Substitutions in a minibinder against a Saccharothrix HTH luxR-type protein

The target was an HTH luxR-type domain-containing protein from unclassified Saccharothrix.

Target sequence, possibly a single domain: MIAETAGTGSHENAPEDAKSPALSQREEQVLRHVARGLTHGQIARILGISQHTVDTYIKRIRTKMTLGNKAELTRAALEYEAALT

Starting binder: PSPAEQRARAREKLRAVVRLASPLIDGKPISPAEMDRRFSRIESLIDQLNGISPRAVGILEMLARLLREAGETERADILEAKVRAKAAQ

In silico complex, binder last:
Amino acid sequence: MIAETAGTGSHENAPEDAKSPALSQREEQVLRHVARGLTHGQIARILGISQHTVDTYIKRIRTKMTLGNKAELTRAALEYEAALT
Amino acid sequence: PSPAEQRARAREKLRAVVRLASPLIDGKPISPAEMDRRFSRIESLIDQLNGISPRAVGILEMLARLLREAGETERADILEAKVRAKAAQ
């Protein structure tokens, strides 16, 4: 629940692409391993965290980047990694 | 070219590889002729790289996995071999 983002953009007018917030370091690590084609269980083992925690990070990534399905997540992961080379 | 220019050129080639692979990434049908054209261009872009970063290795290994999942075993083998050769530079 994020009350401070209540679309109160009283106005308007404001910055239009605010819906794409930056990924955290953990989210970036998870996304990198998605780009490698690893399963959520494999990512969990590599990062030393539970699969539930990986699923939570992926949900946050999908929300932050407005990704509706697995193919969109895969493309975003590959594009994100390519831009960092 | 400067090292910064070399990195930028490598980045743009890798981004082009991802764009060329987009129907494969999306799981969309690709005609055999289009697959031939796209893969040939991907091979050429990879051949132009002077070594590859760990990020590039990860990207290209994922593309090889997608090729294999699509039944393109020979192309997946070719791509994996190129990745190994470039990673050894």

All structures and changes in binding described here were computed, and none was confirmed by measurement.

As long as R11Q/V18A/R65K was included, the binder was predicted to fall far short of the starting design, which remained the template. On the binder's first helix, Arg11 had touched target Ala83 and hydrogen-bonded to the Thr85 backbone, while Val18 rested on target Leu78. On its third helix, Arg65 had lain against target Gly37. All three side chains became shorter, and the mutant could not be placed reliably, so no single substitution could be blamed.

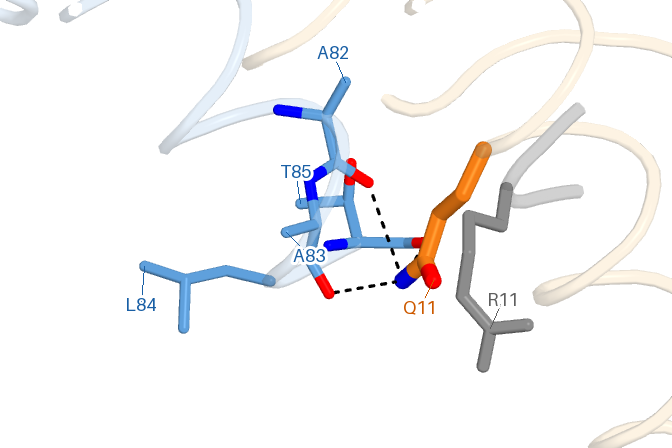
R11Q, with the old side chain in gray, the new one in orange and target residues Ala82 to Thr85 in blue. Each close-up shows one of several predicted models, with close polar atoms joined by dashes; the text goes by what most predictions agree on, which may be fewer bonds.

The short version for L14R: likely better binding. Leu14, on the first helix, had simply leaned on target Thr85. Arginine reached target Ala82 and hydrogen-bonded to the backbones of Ala82 and Leu84, while binder Ser22 and Arg55 gained hydrogen bonds to target Arg75 and Thr85, respectively. A helix end exposes backbone carbonyls, which probably suited arginine better than leucine. This mutant became the template.

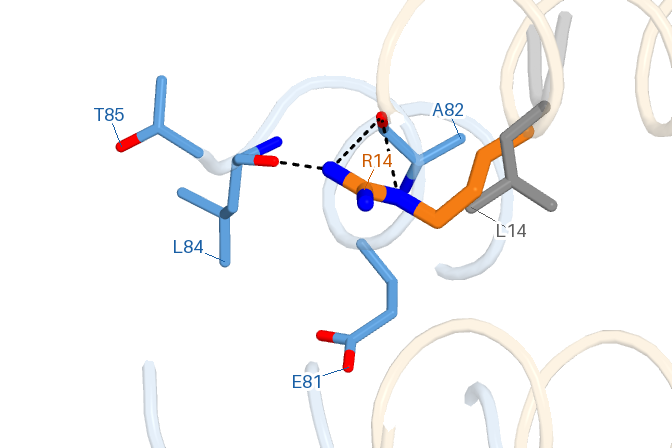
L14R beside target Glu81, Ala82, Leu84 and Thr85.

In silico, the D26V mutant's affinity declined sharply relative to the template. Binder Asp26, on the first helix, had formed a salt bridge with target Arg75, which valine cannot do. This template may have depended on that charge pair, but no trustworthy complex emerged to show it. Asp26 stayed.

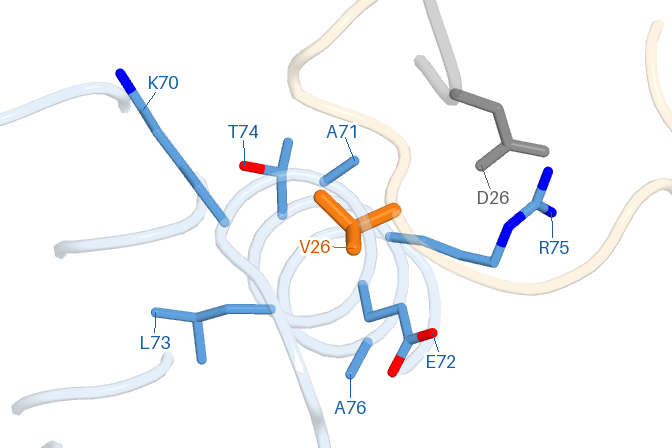
D26V, overlaid on the template's pose, with target residues Lys70 to Ala76.

With R15V, recognition of the target was expected to continue essentially unaltered. Arg15, on the first helix, had lain across target Ala82 and Ala83. Valine kept only Ala82, and binder Ser22 lost its hydrogen bonds to target Arg75. A small nonpolar group was apparently enough facing these alanines, but the template was left as it was.

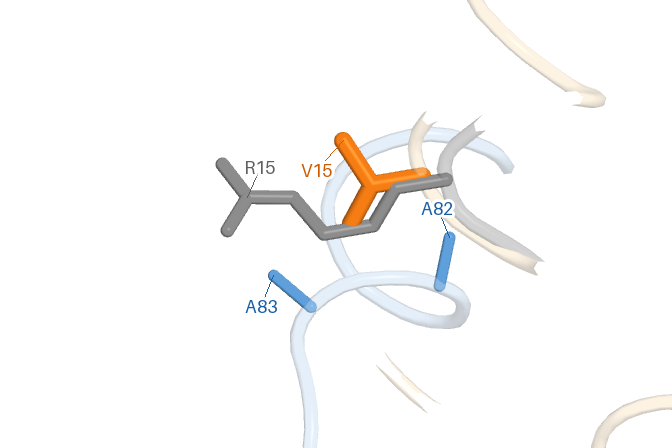
R15V next to target Ala82 and Ala83.

The computed guess was that A33E left binding unchanged. Position 33, on the binder's second helix, made no lasting contact with the target as either alanine or glutamate, which may be why the added charge mattered little. Binder Ser22 lost its backbone hydrogen bond to target Arg75 without evident cost. The substitution was not kept.

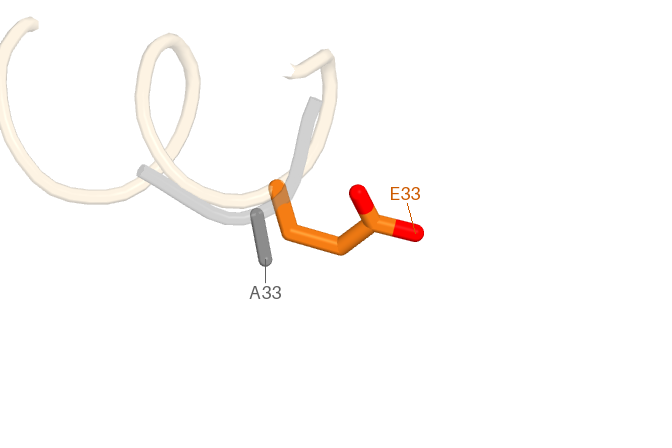
A33E, with no target residue near enough to be drawn.

Introduced into the template, R15V/L66Q/E80L was a predicted improvement for binding. Val15 covered target Ala82 and Ala83, as arginine had. Gln66, on the third helix, grazed target Thr74 where leucine had made no steady contact, and binder position 80, on the fourth helix, stayed off the interface.

Elsewhere, binder Val18 gained contact with target Glu79, and binder Arg55 bonded to the target's Leu84 backbone. Binder Ser22 traded its hydrogen bonds to target Arg75 for packing, and binder Ile59 left target Leu78. Because R15V alone had been neutral, the gain presumably needed one or both of its companions, though the contacts did not show how. All three were carried forward.

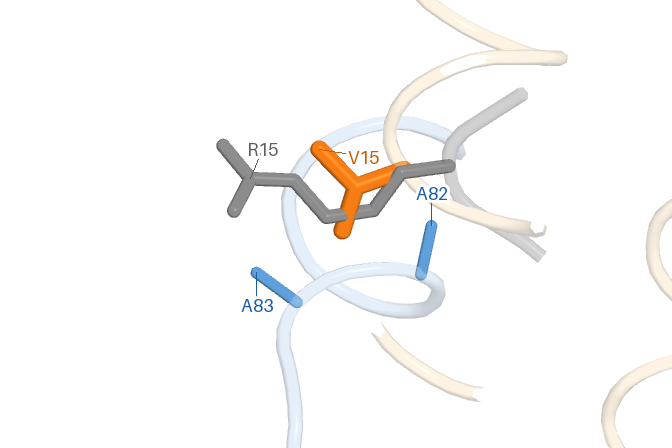
R15V from the triple mutant, with target Ala82 and Ala83.

With I59W included, the binder was predicted to track the template closely. Tryptophan, on the third helix, sat against target Glu81 and Ala82 just as isoleucine had. Binder Arg19 gained a salt bridge to target Glu79, but binder Arg14 and Arg55 lost their bonds to the target's Leu84 backbone. The site seemed to accept bulk without rewarding it, and Ile59 was retained.

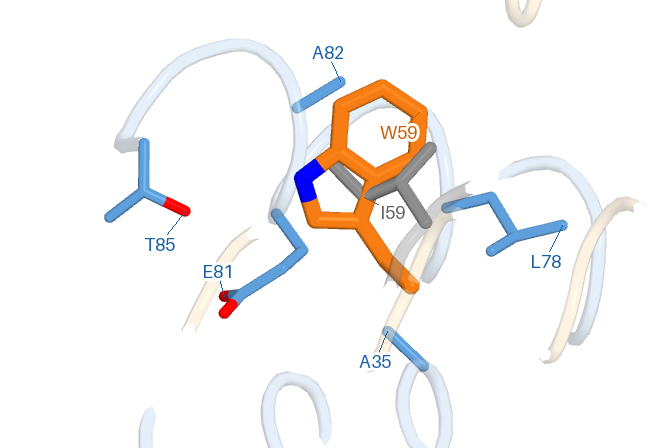
I59W among target Ala35, Leu78, Glu81, Ala82 and Thr85.

For R11T, the forecast was much worse binding. In the template, binder Arg11 stretched over target Ala83 and Thr85, whereas threonine touched only Ala83. The short, branched side chain probably lacked the reach to cover the target's C-terminal end, and it also gave up the positive charge. The template stood.

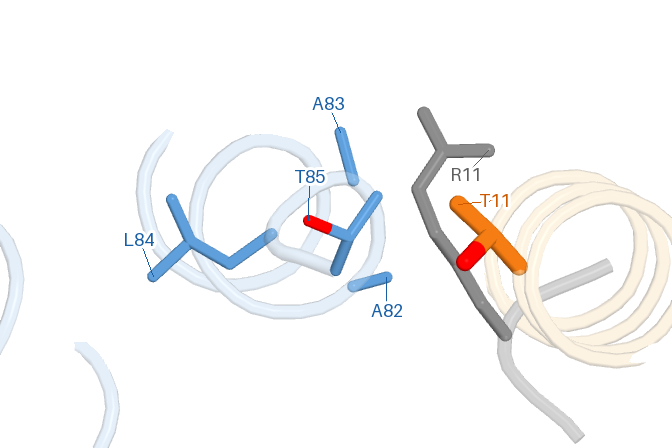
R11T beside target residues Ala82 to Thr85.

In silico, the R11A mutant's affinity fell far below the template's. Where arginine had covered target Ala83 and Thr85, alanine only brushed Ala82 and Ala83. Binder Ile25 also lost target Thr74, and binder Arg55 lost its bond to the target's Thr85 backbone. These wider losses suggested that Arg11 helped seat the whole binder, and it was kept.

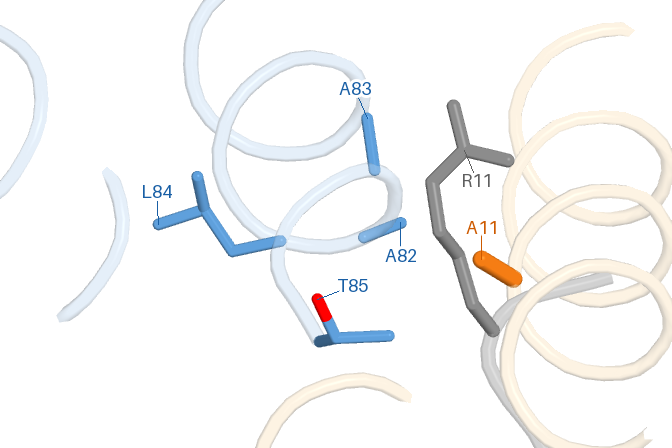
R11A facing target residues Ala82 to Thr85.

When D26V was made in the current template, recognition of the target was expected to improve. Binder Asp26 had lain against target Glu72 and Arg75, forming a salt bridge with the latter. Valine kept both neighbors without that bridge, and may have relieved repulsion from Glu72 while fitting against the nonpolar stems of both side chains.

The same substitution had been heavily penalized before R15V/L66Q/E80L was present. Perhaps the salt bridge became dispensable in the new background, although the contacts did not establish why. This mutant became the template.

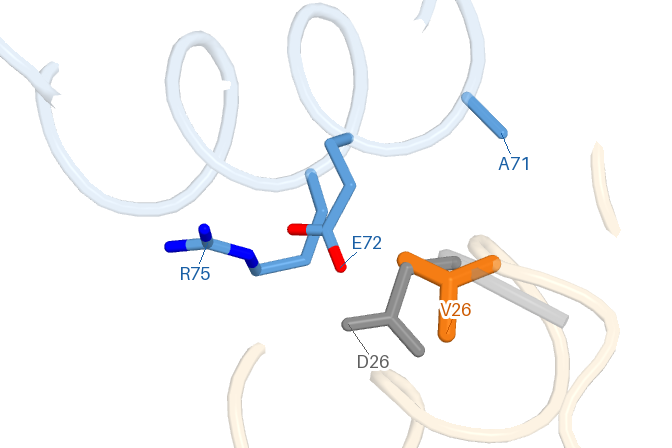
D26V with target Ala71, Glu72 and Arg75.

The computed guess was that V18L/S22E/I59M greatly weakened binding. Binder Val18 had rested on target Leu78 and Glu79, binder Ser22 on Arg75, and binder Ile59 on Glu81 and Ala82. The mutant had no dependable placement. Larger side chains at 18 and 22 might have crowded the target helix, even though glutamate could in principle pair with Arg75, but the three effects could not be separated. None was kept.

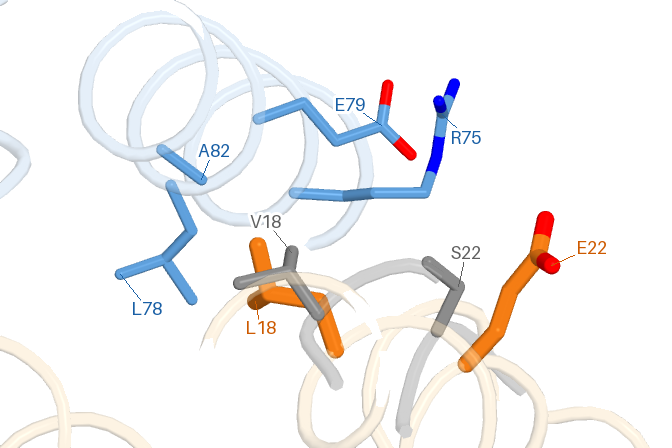
V18L and S22E opposite target Arg75, Leu78, Glu79 and Ala82.

Introduced on its own, R11Q was a large predicted setback for binding. Glutamine both touched target Ala83 and hydrogen-bonded to its backbone, as arginine did in this template, so the local contacts did not explain the drop. However, binder Arg14 lost its packing on target Ala82 and its bond to Leu84, and binder Ile25 lost target Thr74. Arginine's length or charge may have supported those contacts, and it stayed.

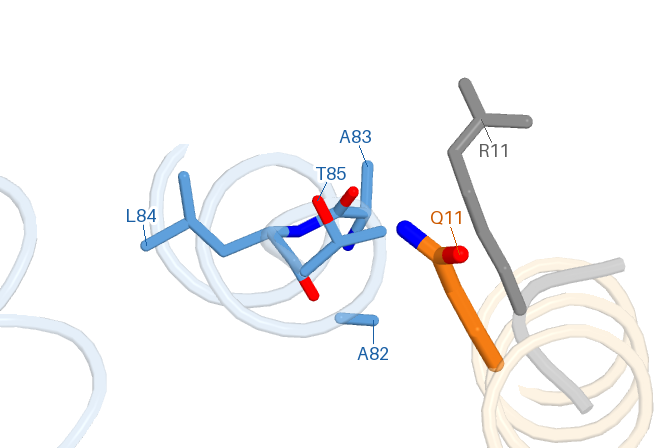
R11Q alongside target residues Ala82 to Thr85.

As long as R11Y was present, the binder was predicted to underperform the template by a wide margin. No credible complex was obtained to compare with arginine's hold on target Ala83. Tyrosine is large and can donate a hydrogen bond, so size and polarity alone seemed insufficient. Like threonine, alanine and glutamine, it lacks arginine's positive charge at the tip of a long chain. The template was unchanged.

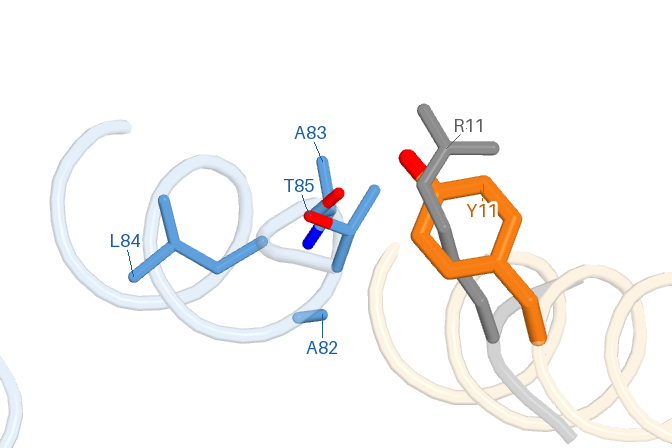
R11Y, superimposed on the template's pose, with target residues Ala82 to Thr85.

In short, I25E meant likely much worse binding. Ile25, on the binder's first helix, had nestled against target Thr74 and Arg75, and the mutant's position on the target was uncertain. Glutamate probably put a charge where nonpolar packing was needed, despite the nearby arginine. It was dropped.

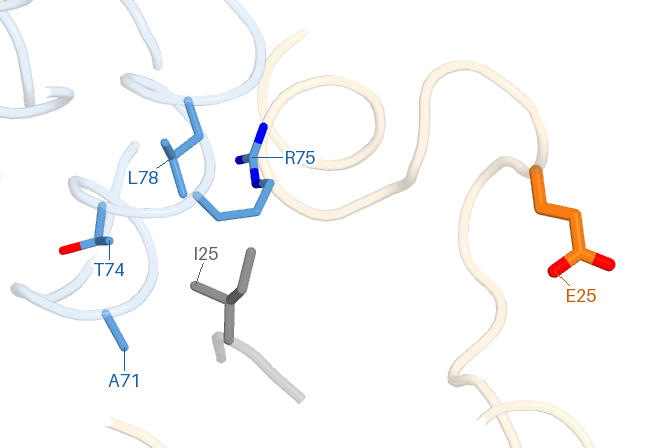
I25E, overlaid on the template's pose, with target Ala71, Thr74, Arg75 and Leu78.

In silico, the I25L mutant's affinity was on par with the template's. Leucine kept the contact with target Arg75 and exchanged Thr74 for Leu78. Read alongside I25E, this suggested that hydrophobic character mattered more here than exact branching. Ile25 was retained.

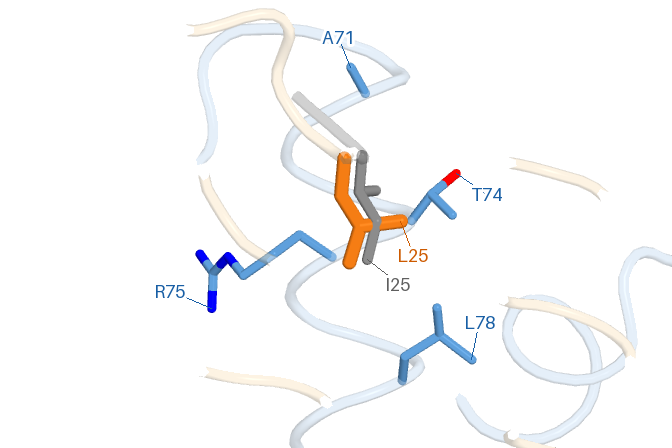
I25L near target Ala71, Thr74, Arg75 and Leu78.

With R55F, recognition of the target was expected to deteriorate severely. Arg55, on the binder's third helix, had touched target Glu81 and Leu84, formed a salt bridge with Glu81, and hydrogen-bonded to the Leu84 and Thr85 backbones. Phenylalanine could make none of those polar bonds, and the mutant did not settle into a reliable pose. The bonds apparently outweighed any repulsion from nearby target Arg32, so Arg55 stayed.

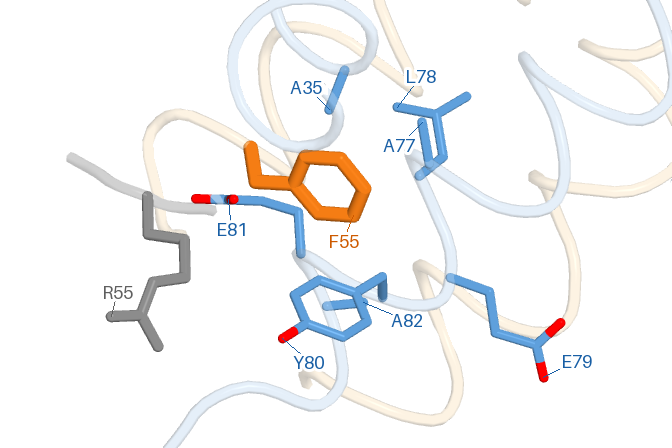
R55F, superimposed on the template's pose, with target Ala35 and Ala77 to Ala82.

The best design overall carried L14R/R15V/D26V/L66Q/E80L. Its interface was modelled with confidence, and it was predicted to bind far better than the starting design.

Final binder: PSPAEQRARAREKRVAVVRLASPLIVGKPISPAEMDRRFSRIESLIDQLNGISPRAVGILEMLARQLREAGETERADILLAKVRAKAAQ

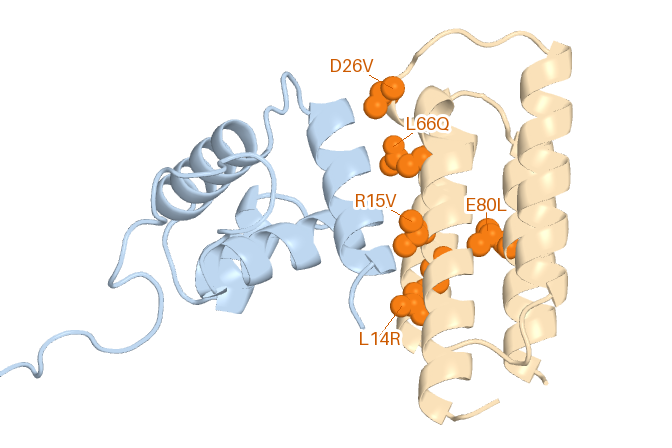
The final complex, with the target in pale blue, the binder in pale orange and side chains that differ from the start as orange spheres.

Taken together, the predictions favored a binder whose first and third helices gripped the target's last helix and tail. Arginines at binder positions 11, 14 and 55 supplied hydrogen bonds to the target backbone from Ala82 to Thr85, and Arg55 also paired with target Glu81. Along the helix, the predictions favored a hydrophobic residue at binder position 25 and accepted valine at 15 and either isoleucine or tryptophan at 59. Binder Val18, Arg19, Ser22 and Met62 completed the modelled interface, though none was tested alone. Valine at 26, facing target Glu72 and Arg75, was favored only once R15V/L66Q/E80L was in place.

The predictions argued against replacing Arg11, putting an aromatic ring in place of Arg55, placing an acidic residue at 25, or enlarging 18 and 22 together with I59M. They also cautioned against assuming that a substitution would behave alike in every template.